Design review: a 93-residue minibinder for a Parcubacteria cysteine methyltransferase

The target was a cysteine methyltransferase from the Parcubacteria group; the sequence below may be only one domain of it.

Target sequence: MKLRNRIFKIVSLIPRGSVTTYKAIADAVKIKNSRLIGSILHTNTDPKNVPCHRVIRSDGGIADGYAFGGAPAQRKKLENEDITFTNDRVAVRKHFWQPERFSNSPQLPQSAPELTRPYRD

The site combined several surfaces. Helices supplied L3, R4, R35, L36, S39, I40, H42, T43, E114, L115 and T116, while loops supplied K2, I31, K32, N33, D64, G65, S111, A112, R117, P118, Y119 and D121. A binder therefore met greasy patches (L3, L36, I40, L115), positive charges (K2, R4, R35) and scattered acids (D64, D121).

Starting binder sequence: LIDQIARIIRGLEPSAAGAIRRELYANMGENEVVEYIVSSIEEHFRATDERTKRRALRRARRRMERLPEEYVEIIFYTIYGVARDAREARLRQ

Computed backbone of the complex, before any changes:
Amino acid sequence: MKLRNRIFKIVSLIPRGSVTTYKAIADAVKIKNSRLIGSILHTNTDPKNVPCHRVIRSDGGIADGYAFGGAPAQRKKLENEDITFTNDRVAVRKHFWQPERFSNSPQLPQSAPELTRPYRD
Amino acid sequence: LIDQIARIIRGLEPSAAGAIRRELYANMGENEVVEYIVSSIEEHFRATDERTKRRALRRARRRMERLPEEYVEIIFYTIYGVARDAREARLRQ
């Protein structure tokens, strides 16, 4: 399954009224850099079935990069789902949804050999 | 997907080369495969004549053609993100 499809599947499972984080998704698909998740979600063309507005920063912050109208539009969608904000930050602990882990993670091939050490945090 | 990567690189300013190196290493590790691709992309940005620019990018493309598709996806979204960040930084100025 392609990386984009795995991430979109995870996002499609986030319940209304819940949120998850770019970091939680990155951890579930075993990717170190959560910015990659944001780049992938930016390519979403089906927000009804892939509710990427439910993905936020770990500190509760909403990124300006929400593809369907930026941070104001994302906040409005979350408020319509009864997500609680304190100032500009989501109450993450109250609304957090934990994605399930995927077992298949990409591993970079090395020059000629397949003897690479796994990347660690 | 490789054609899209090349198209994005052609549209980036040379100042993006540092971010491409940093983000590709962050996402794929520091290894000979990633270094070959990154150094080929950097040569594309450093070159002043079109023939050398095209040759450099062709080397990166050919190396990516030998990678499993999943790794090419990681390269694509890495470079896509660099391009998006560069556009956003310009709009703030």

In the starting model, most contacts came from the binder's helix 5. Its E69 formed a salt bridge with target K2, E73 hydrogen-bonded to the backbone of L3, Y77 packed against R4, I40 and T43, and Y80 and R84 met H42. From helix 2, E23 paired with R35, and both E23 and N27 hydrogen-bonded to N33. Every structure and every ranking here was computed; nobody has measured whether these proteins bind. Each round below was compared with the reference, meaning the best design up to that point.

1. Round 1 combined P68Y, in a binder loop, with Y80L, on helix 5. The pair was predicted to be tolerated, with no real change, so the reference stayed as it was. P68 had made no lasting contact; Y68 packed against target L115, T116, R117 and P118, and its backbone hydrogen-bonded to that of L115. L80 lost the hydrogen bond to H42 and only grazed T43. The new loop contacts may have offset that loss, though the pair cannot show it.

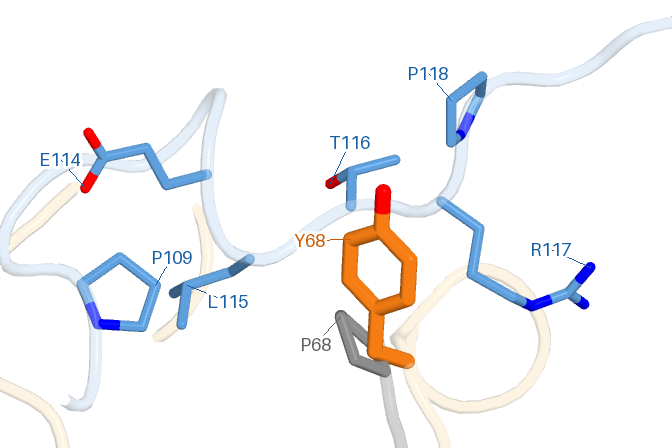
Close-up of P68Y, with the old side chain in gray, the new one in orange and target residues P109, E114, L115, T116, R117 and P118 in blue. Only one of the repeated predictions is pictured each time, with dashes for its possible hydrogen bonds; the discussion ignores those that don't recur across predictions.

2. Round 2 tested V33M on helix 3 and Y71V on helix 5. The mutations were predicted to be neutral overall, and neither was kept. Position 33 touched nothing steadily before or after. Y71 had packed against target P109, a contact the smaller V71 lost as the whole pose shifted. The likely inference is that this packing contributed little.

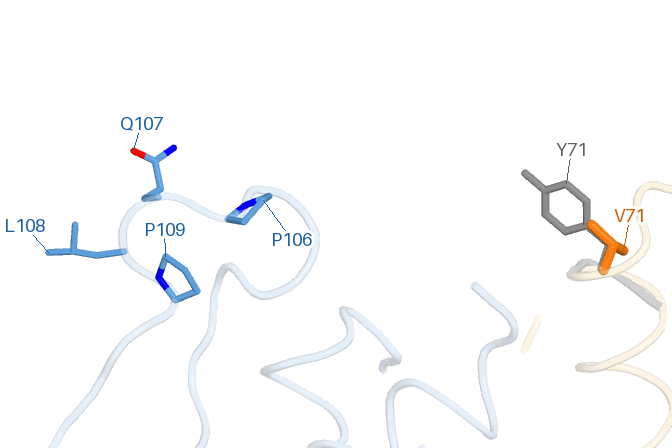
Close-up of Y71V beside target residues P106, Q107, L108 and P109.

3. Round 3 carried three helix 5 mutations: E73F, I74A and R84A. Together they were predicted to be strongly damaging, and the reference was retained. E73 had packed against K2 and hydrogen-bonded to the backbone of L3, I74 had lightly touched L3 and L36, and R84 had packed against H42. The model could not settle on a placement for the variant, so its new contacts are unknown. Replacing an acid with a greasy ring beside the positive K2 is one plausible cause among three.

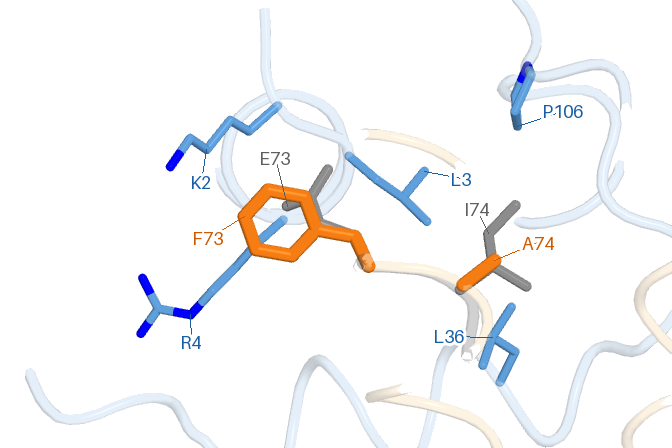
Close-up of E73F and I74A, laid onto the earlier design's pose, with target residues K2, L3, R4, L36 and P106.

4. Round 4 paired R55H on helix 4 with Y77F on helix 5. This was predicted to be advantageous, and both mutations entered the reference. Position 55 had no lasting target contact in either version. Y77 had packed against R4, I40 and T43; F77 kept those and added M1 and S39. Losing a polar hydroxyl may suit this largely packed position, although R55H came along with it. E73 also gained contact with M1 and a hydrogen bond to the backbone of K2.

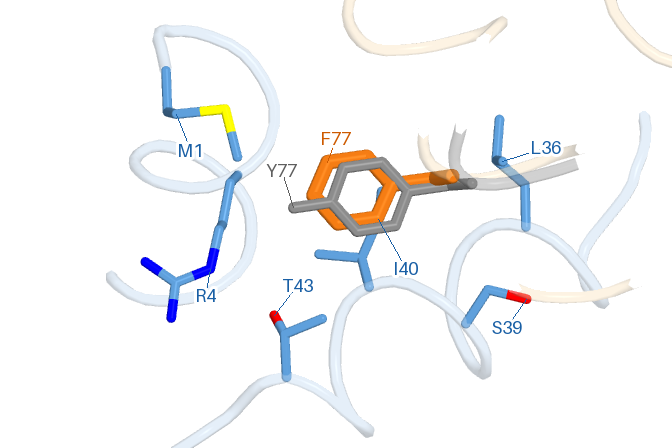
Close-up of Y77F among target residues M1, R4, L36, S39, I40 and T43.

5. Round 5 placed I74F and Y80F on helix 5. The prediction was strongly damaging, and neither mutation was carried forward. F74 reached more of the target than I74 had, packing against L3, I31 and P109 as well as L36. F80 still packed against H42 and T43 but lost its hydrogen bond to H42. Elsewhere, E23 lost its hydrogen bond to N33 and E70 its salt bridge with R6. The larger ring at 74 may have disturbed its surroundings, but the contacts do not settle the matter.

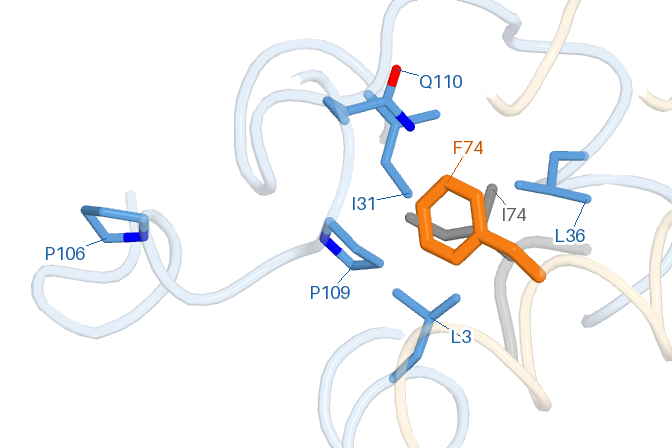
Close-up of I74F near target residues L3, I31, L36, P106, P109 and Q110.

6. Round 6 joined N27S on helix 2 to D85A and E88L on helix 5. As a set they were predicted to be advantageous, and all three were carried forward. S27 preserved the hydrogen bond to target N33 that N27 had made, so a smaller polar side chain apparently sufficed. Positions 85 and 88 had no steady contact before or after. F77 newly packed against L36, and R92 formed a salt bridge with D64. Which mutation brought the gain cannot be told.

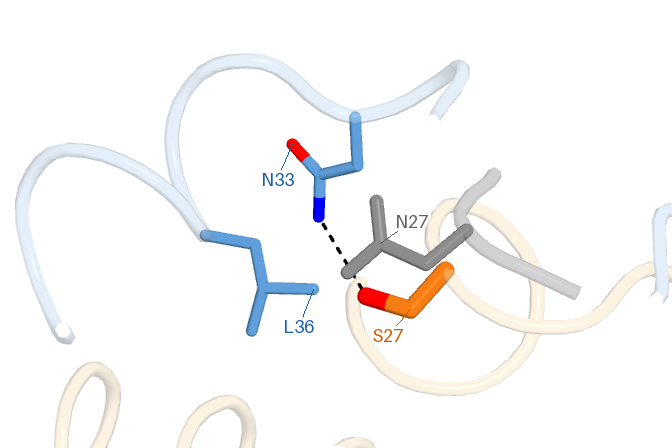
Close-up of N27S with target residues N33 and L36.

7. Round 7 shortened an acid with E73D on helix 5 and introduced a charge with N31D in a loop. Both were dropped, since the combination was predicted to be strongly damaging. E73 had packed against M1 and L3 and hydrogen-bonded to the backbone of K2, L3 and R4; D73 kept only the bond to K2. D31 lost the packing against A112, and L1 lost its contact with M1. Aspartate's shorter side chain probably explains the thinner contacts at 73.

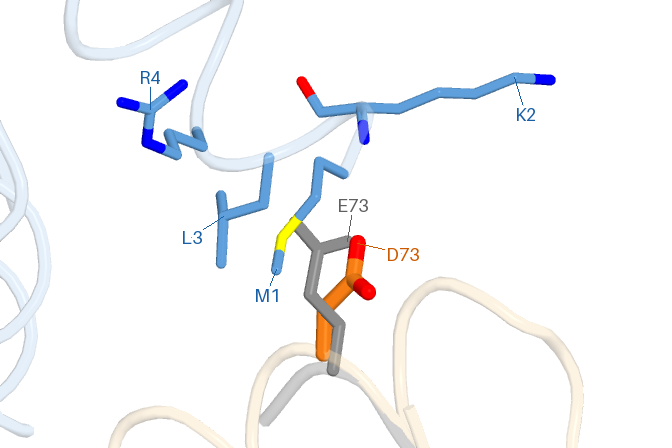
Close-up of E73D with target residues M1, K2, L3 and R4.

8. Round 8 introduced two large aromatics, S27Y on helix 2 and T78W on helix 5. They were predicted to be strongly damaging, leaving the reference unchanged. S27 had hydrogen-bonded to N33, while T78 had only brushed L36. The variant gave no reliable placement, so the new contacts cannot be read. Added bulk at either position is a reasonable suspect.

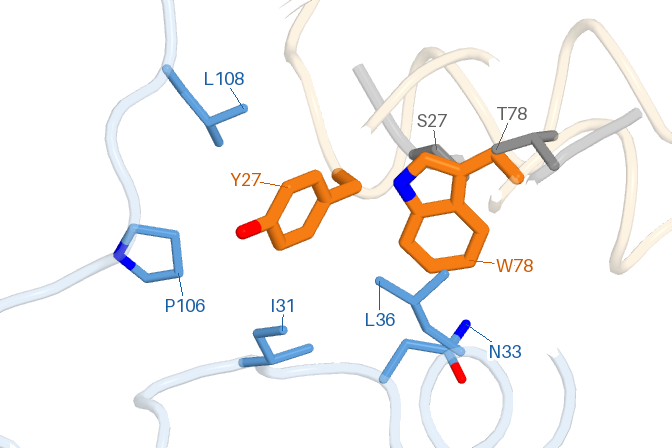
Close-up of S27Y and T78W with target residues I31, N33, L36, P106 and L108.

9. Round 9 changed the binder's first residue with L1E and helix 5 with R84L. The result was predicted to be advantageous, and both mutations joined the reference. E1 gave up packing against M1. L84 gave up hydrogen bonds to H42 and to the backbone of G65, yet still packed against H42. The pose shifted: N31 now packed against L115 and hydrogen-bonded to its backbone, while E73 and F77 lost contact with M1 and E73 its bond to the K2 backbone. Packing at 84 may matter more than hydrogen bonding, but the shift and the paired mutation blur the cause.

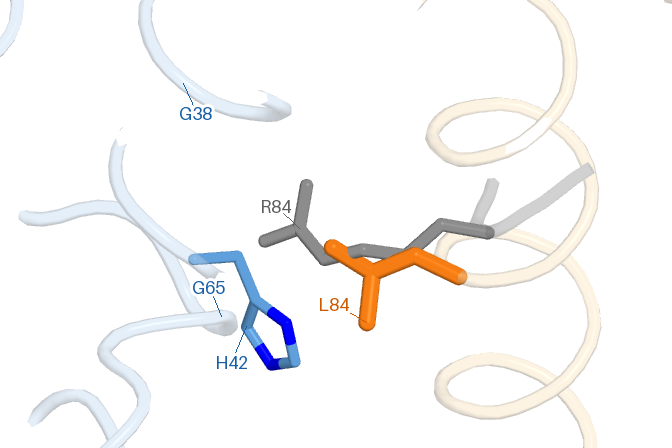
Close-up of R84L beside target residues G38, H42 and G65.

10. Round 10 combined R66V on helix 4 with G81T and L84S on helix 5. The trio was predicted to be strongly damaging and was not kept. R66 had held a salt bridge with target D121, G81 had lightly touched S39, and L84 had packed against H42. No dependable pose emerged for the variant. Valine has no charge to offer D121, and serine is smaller and more polar than leucine, so either loss could have contributed.

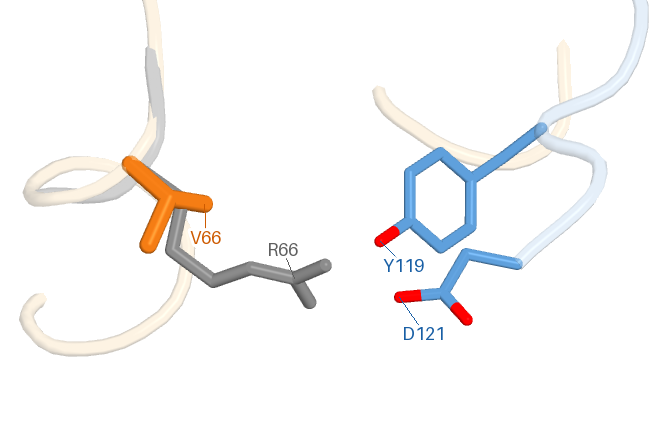
Close-up of R66V, laid onto the earlier design's pose, with target residues Y119 and D121.

11. Round 11 altered two helix 5 positions, F77M and G81K. Their combination was predicted to be strongly damaging, so the reference stood. F77 had packed against R4, L36, S39, I40 and T43, with its backbone hydrogen-bonded to S39; G81 had only skimmed S39. The variant's pose was too uncertain to interpret. Methionine lacks the aromatic ring, and lysine adds length and charge where glycine had no side chain; either might be responsible.

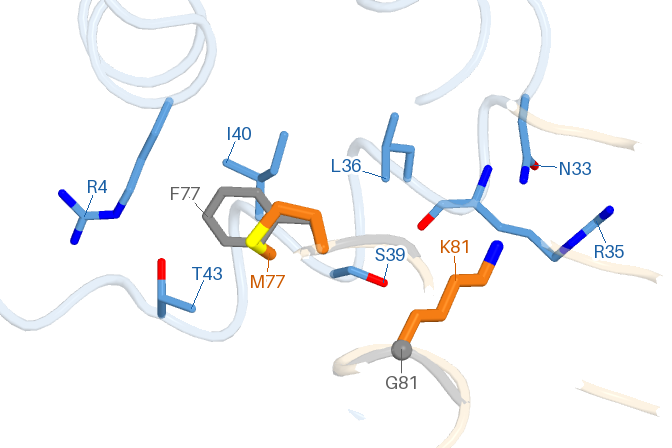
Close-up of F77M and G81K, laid onto the earlier design's pose, with target residues R4, N33, R35, L36, S39, I40 and T43.

12. Round 12 tried I74M and L84Q, again on helix 5. The pair was predicted to be damaging and was set aside. M74 kept the packing against L36 and added P106; Q84 kept H42 and added a hydrogen bond to it. N31, however, lost both its contacts with L115. The local gains do not explain the poorer ranking.

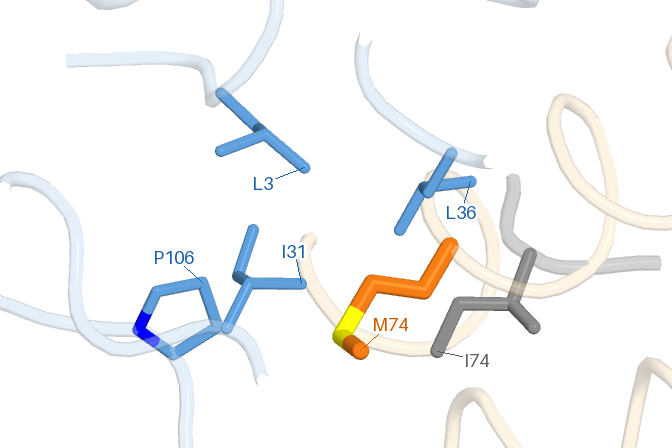
Close-up of I74M with target residues L3, I31, L36 and P106.

13. Round 13 reversed charge at both ends of the binder, with E1R and R92E. These mutations were predicted to be damaging, and the reference was left alone. Position 1 had no steady contact in either form. R92 had formed a salt bridge with target D64, whereas E92 put a like charge near it, a probable source of repulsion. E73 and F77 also lost some contacts, with L3, the R4 backbone and S39.

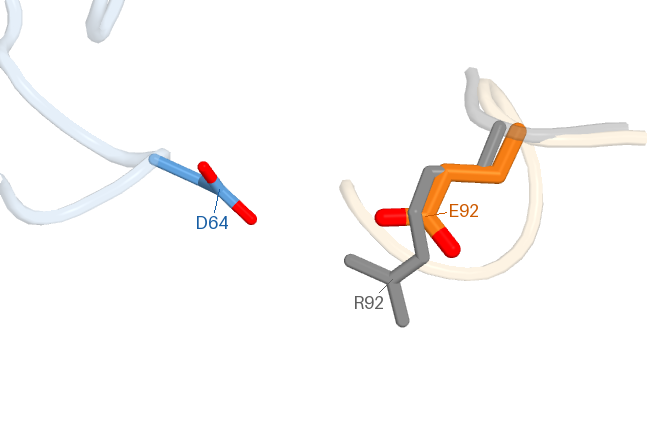
Close-up of R92E beside target residue D64.

14. Round 14 brought together E23K on helix 2, E30K in a loop and E73D on helix 5. All three were discarded, the set being predicted to be strongly damaging. E23 had paired with R35 and hydrogen-bonded to N33, E30 had touched nothing steadily, and E73 had packed against K2 and L3 while bonding to the backbone of L3 and R4. The variant's placement was unreliable. Lysine at 23 would face the positive R35, a likely but unisolated problem.

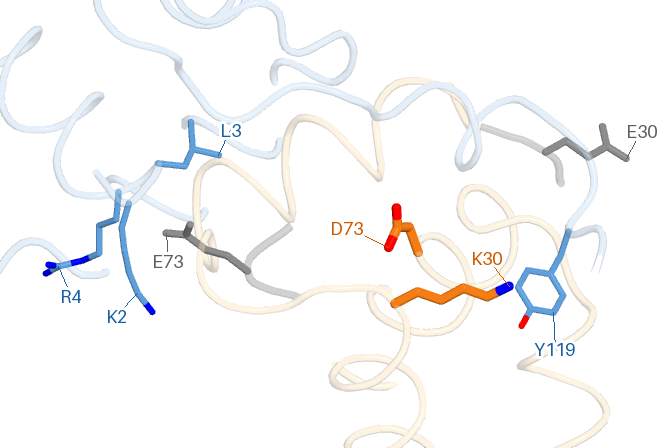
Close-up of E73D and E30K, laid onto the earlier design's pose, with target residues K2, L3, R4 and Y119.

15. Round 15 made E73Q and L84A on helix 5. The outcome was predicted to be strongly damaging, and neither was adopted. Q73 still packed against K2 and bonded to the L3 backbone, but lost the packing against L3 and the bond to the R4 backbone. A84 merely skimmed H42, the pose shifted, and N31 left L115. Loss of negative charge near K2 and of greasy surface near H42 both fit the result.

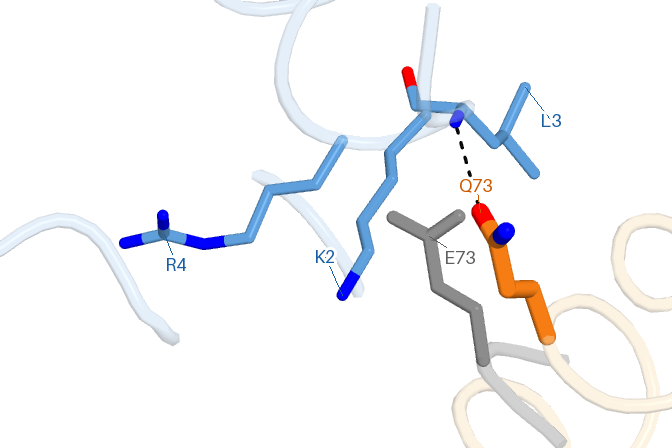
Close-up of E73Q with target residues K2, L3 and R4.

16. Round 16 set M28Y on helix 2 alongside I74L on helix 5. The two were predicted to be strongly damaging, and the reference held. M28 had packed against L115, but Y28 just grazed P109 and Q110. L74 exchanged L36 for L3 and L108. With the pose shifted, N31 and Y71 also lost L115, while L88 gained G65. The contacts around L115 thinned, though no single mutation can be blamed.

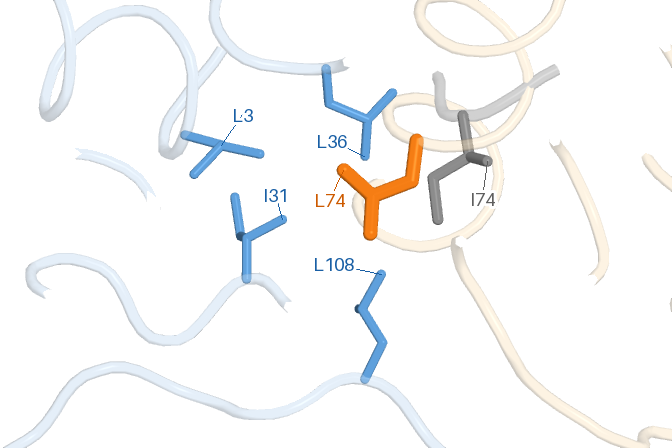
Close-up of I74L with target residues L3, I31, L36 and L108.

17. Round 17 tested Y71M and R87K on helix 5. The change was predicted to be tolerated, ranking level with the reference, which was not updated. Y71 had packed against A112 and L115 and hydrogen-bonded to the A112 backbone; M71 held none of this. K87 lost a faint touch on H42. The pose moved, N31 lost L115, and E70 gained a salt bridge with R6, which may have compensated in part.

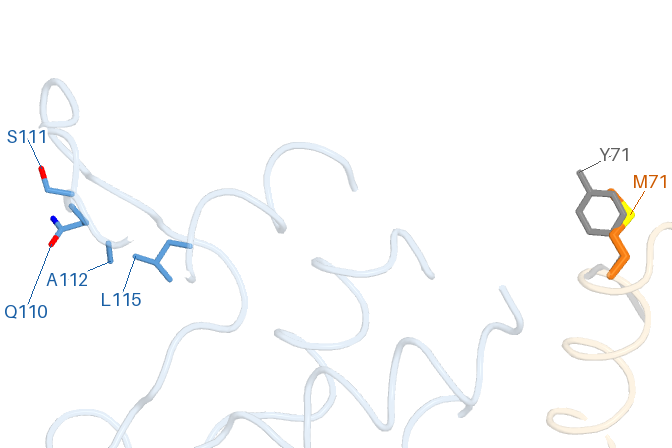
Close-up of Y71M with target residues Q110, S111, A112 and L115.

18. Round 18 combined S27V on helix 2 with E70K and L88A on helix 5. The three were predicted to be strongly damaging, and none was kept. V27 packed against N33 but lost the hydrogen bond S27 had made, as expected when a polar side chain becomes greasy. K70 only skimmed E114, A88 lost a slight contact with G65, and F77 lost S39. The lost hydrogen bond is a plausible contributor, not a proven one.

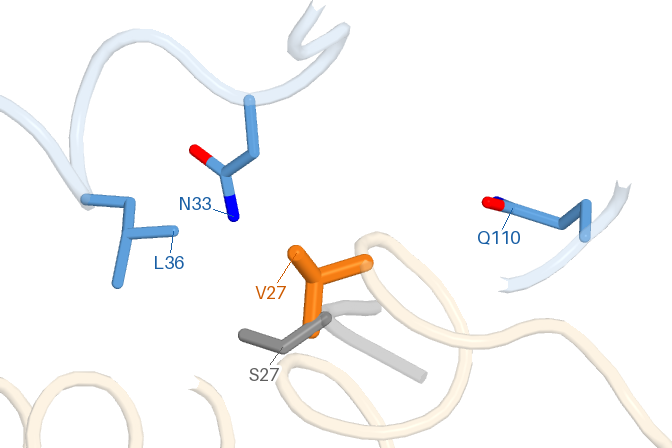
Close-up of S27V with target residues N33, L36 and Q110.

The best design overall was therefore the reference set in Round 9, carrying L1E, N27S, R55H, Y77F, R84L, D85A and E88L. It was predicted to be far better than the start, with a confidently modelled interface.

Final binder sequence: EIDQIARIIRGLEPSAAGAIRRELYASMGENEVVEYIVSSIEEHFRATDERTKRHALRRARRRMERLPEEYVEIIFFTIYGVALAARLARLRQ

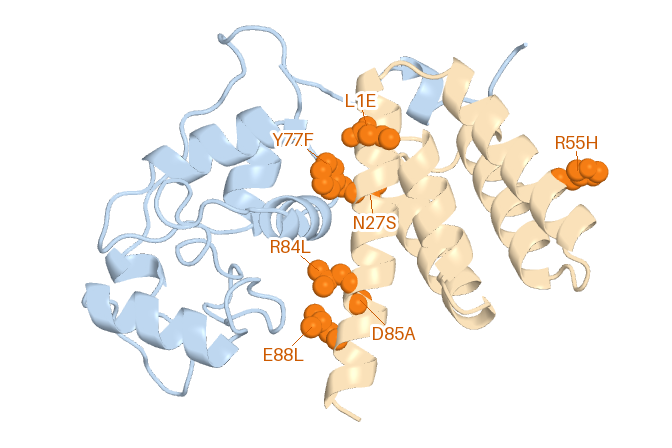
The whole final complex, with the target in pale blue, the binder in pale orange and the side chains that differ from the start as orange spheres.

What this target wants from a binder, as far as the predictions favor anything, is a helix that places greasy and acidic side chains in the right order. At binder position 73 they favor glutamate, near K2 and the backbone of L3 and R4; phenylalanine, aspartate and glutamine all appeared in strongly damaging sets. Position 77 favors phenylalanine against R4, L36, S39, I40 and T43. Position 74 favors isoleucine against L36: alanine, phenylalanine, leucine and methionine all came with losses, always beside other mutations. Position 84 favors leucine against H42, while alanine, serine and glutamine featured in poorer designs.

On helix 2, position 27 favors a small polar side chain near N33, with bulky tyrosine and greasy valine best avoided. Charges should oppose the target's: E23 toward R35, E69 toward K2, R66 toward D121 and R92 toward D64. Reversing or removing them accompanied losses wherever it was tried, although E69 was never tested. Position 71 looks more forgiving, since valine and methionine were both tolerated in their pairs, and leucine was tolerated at 80 alongside P68Y. Because every round combined mutations, these preferences are best treated as leads to test one at a time.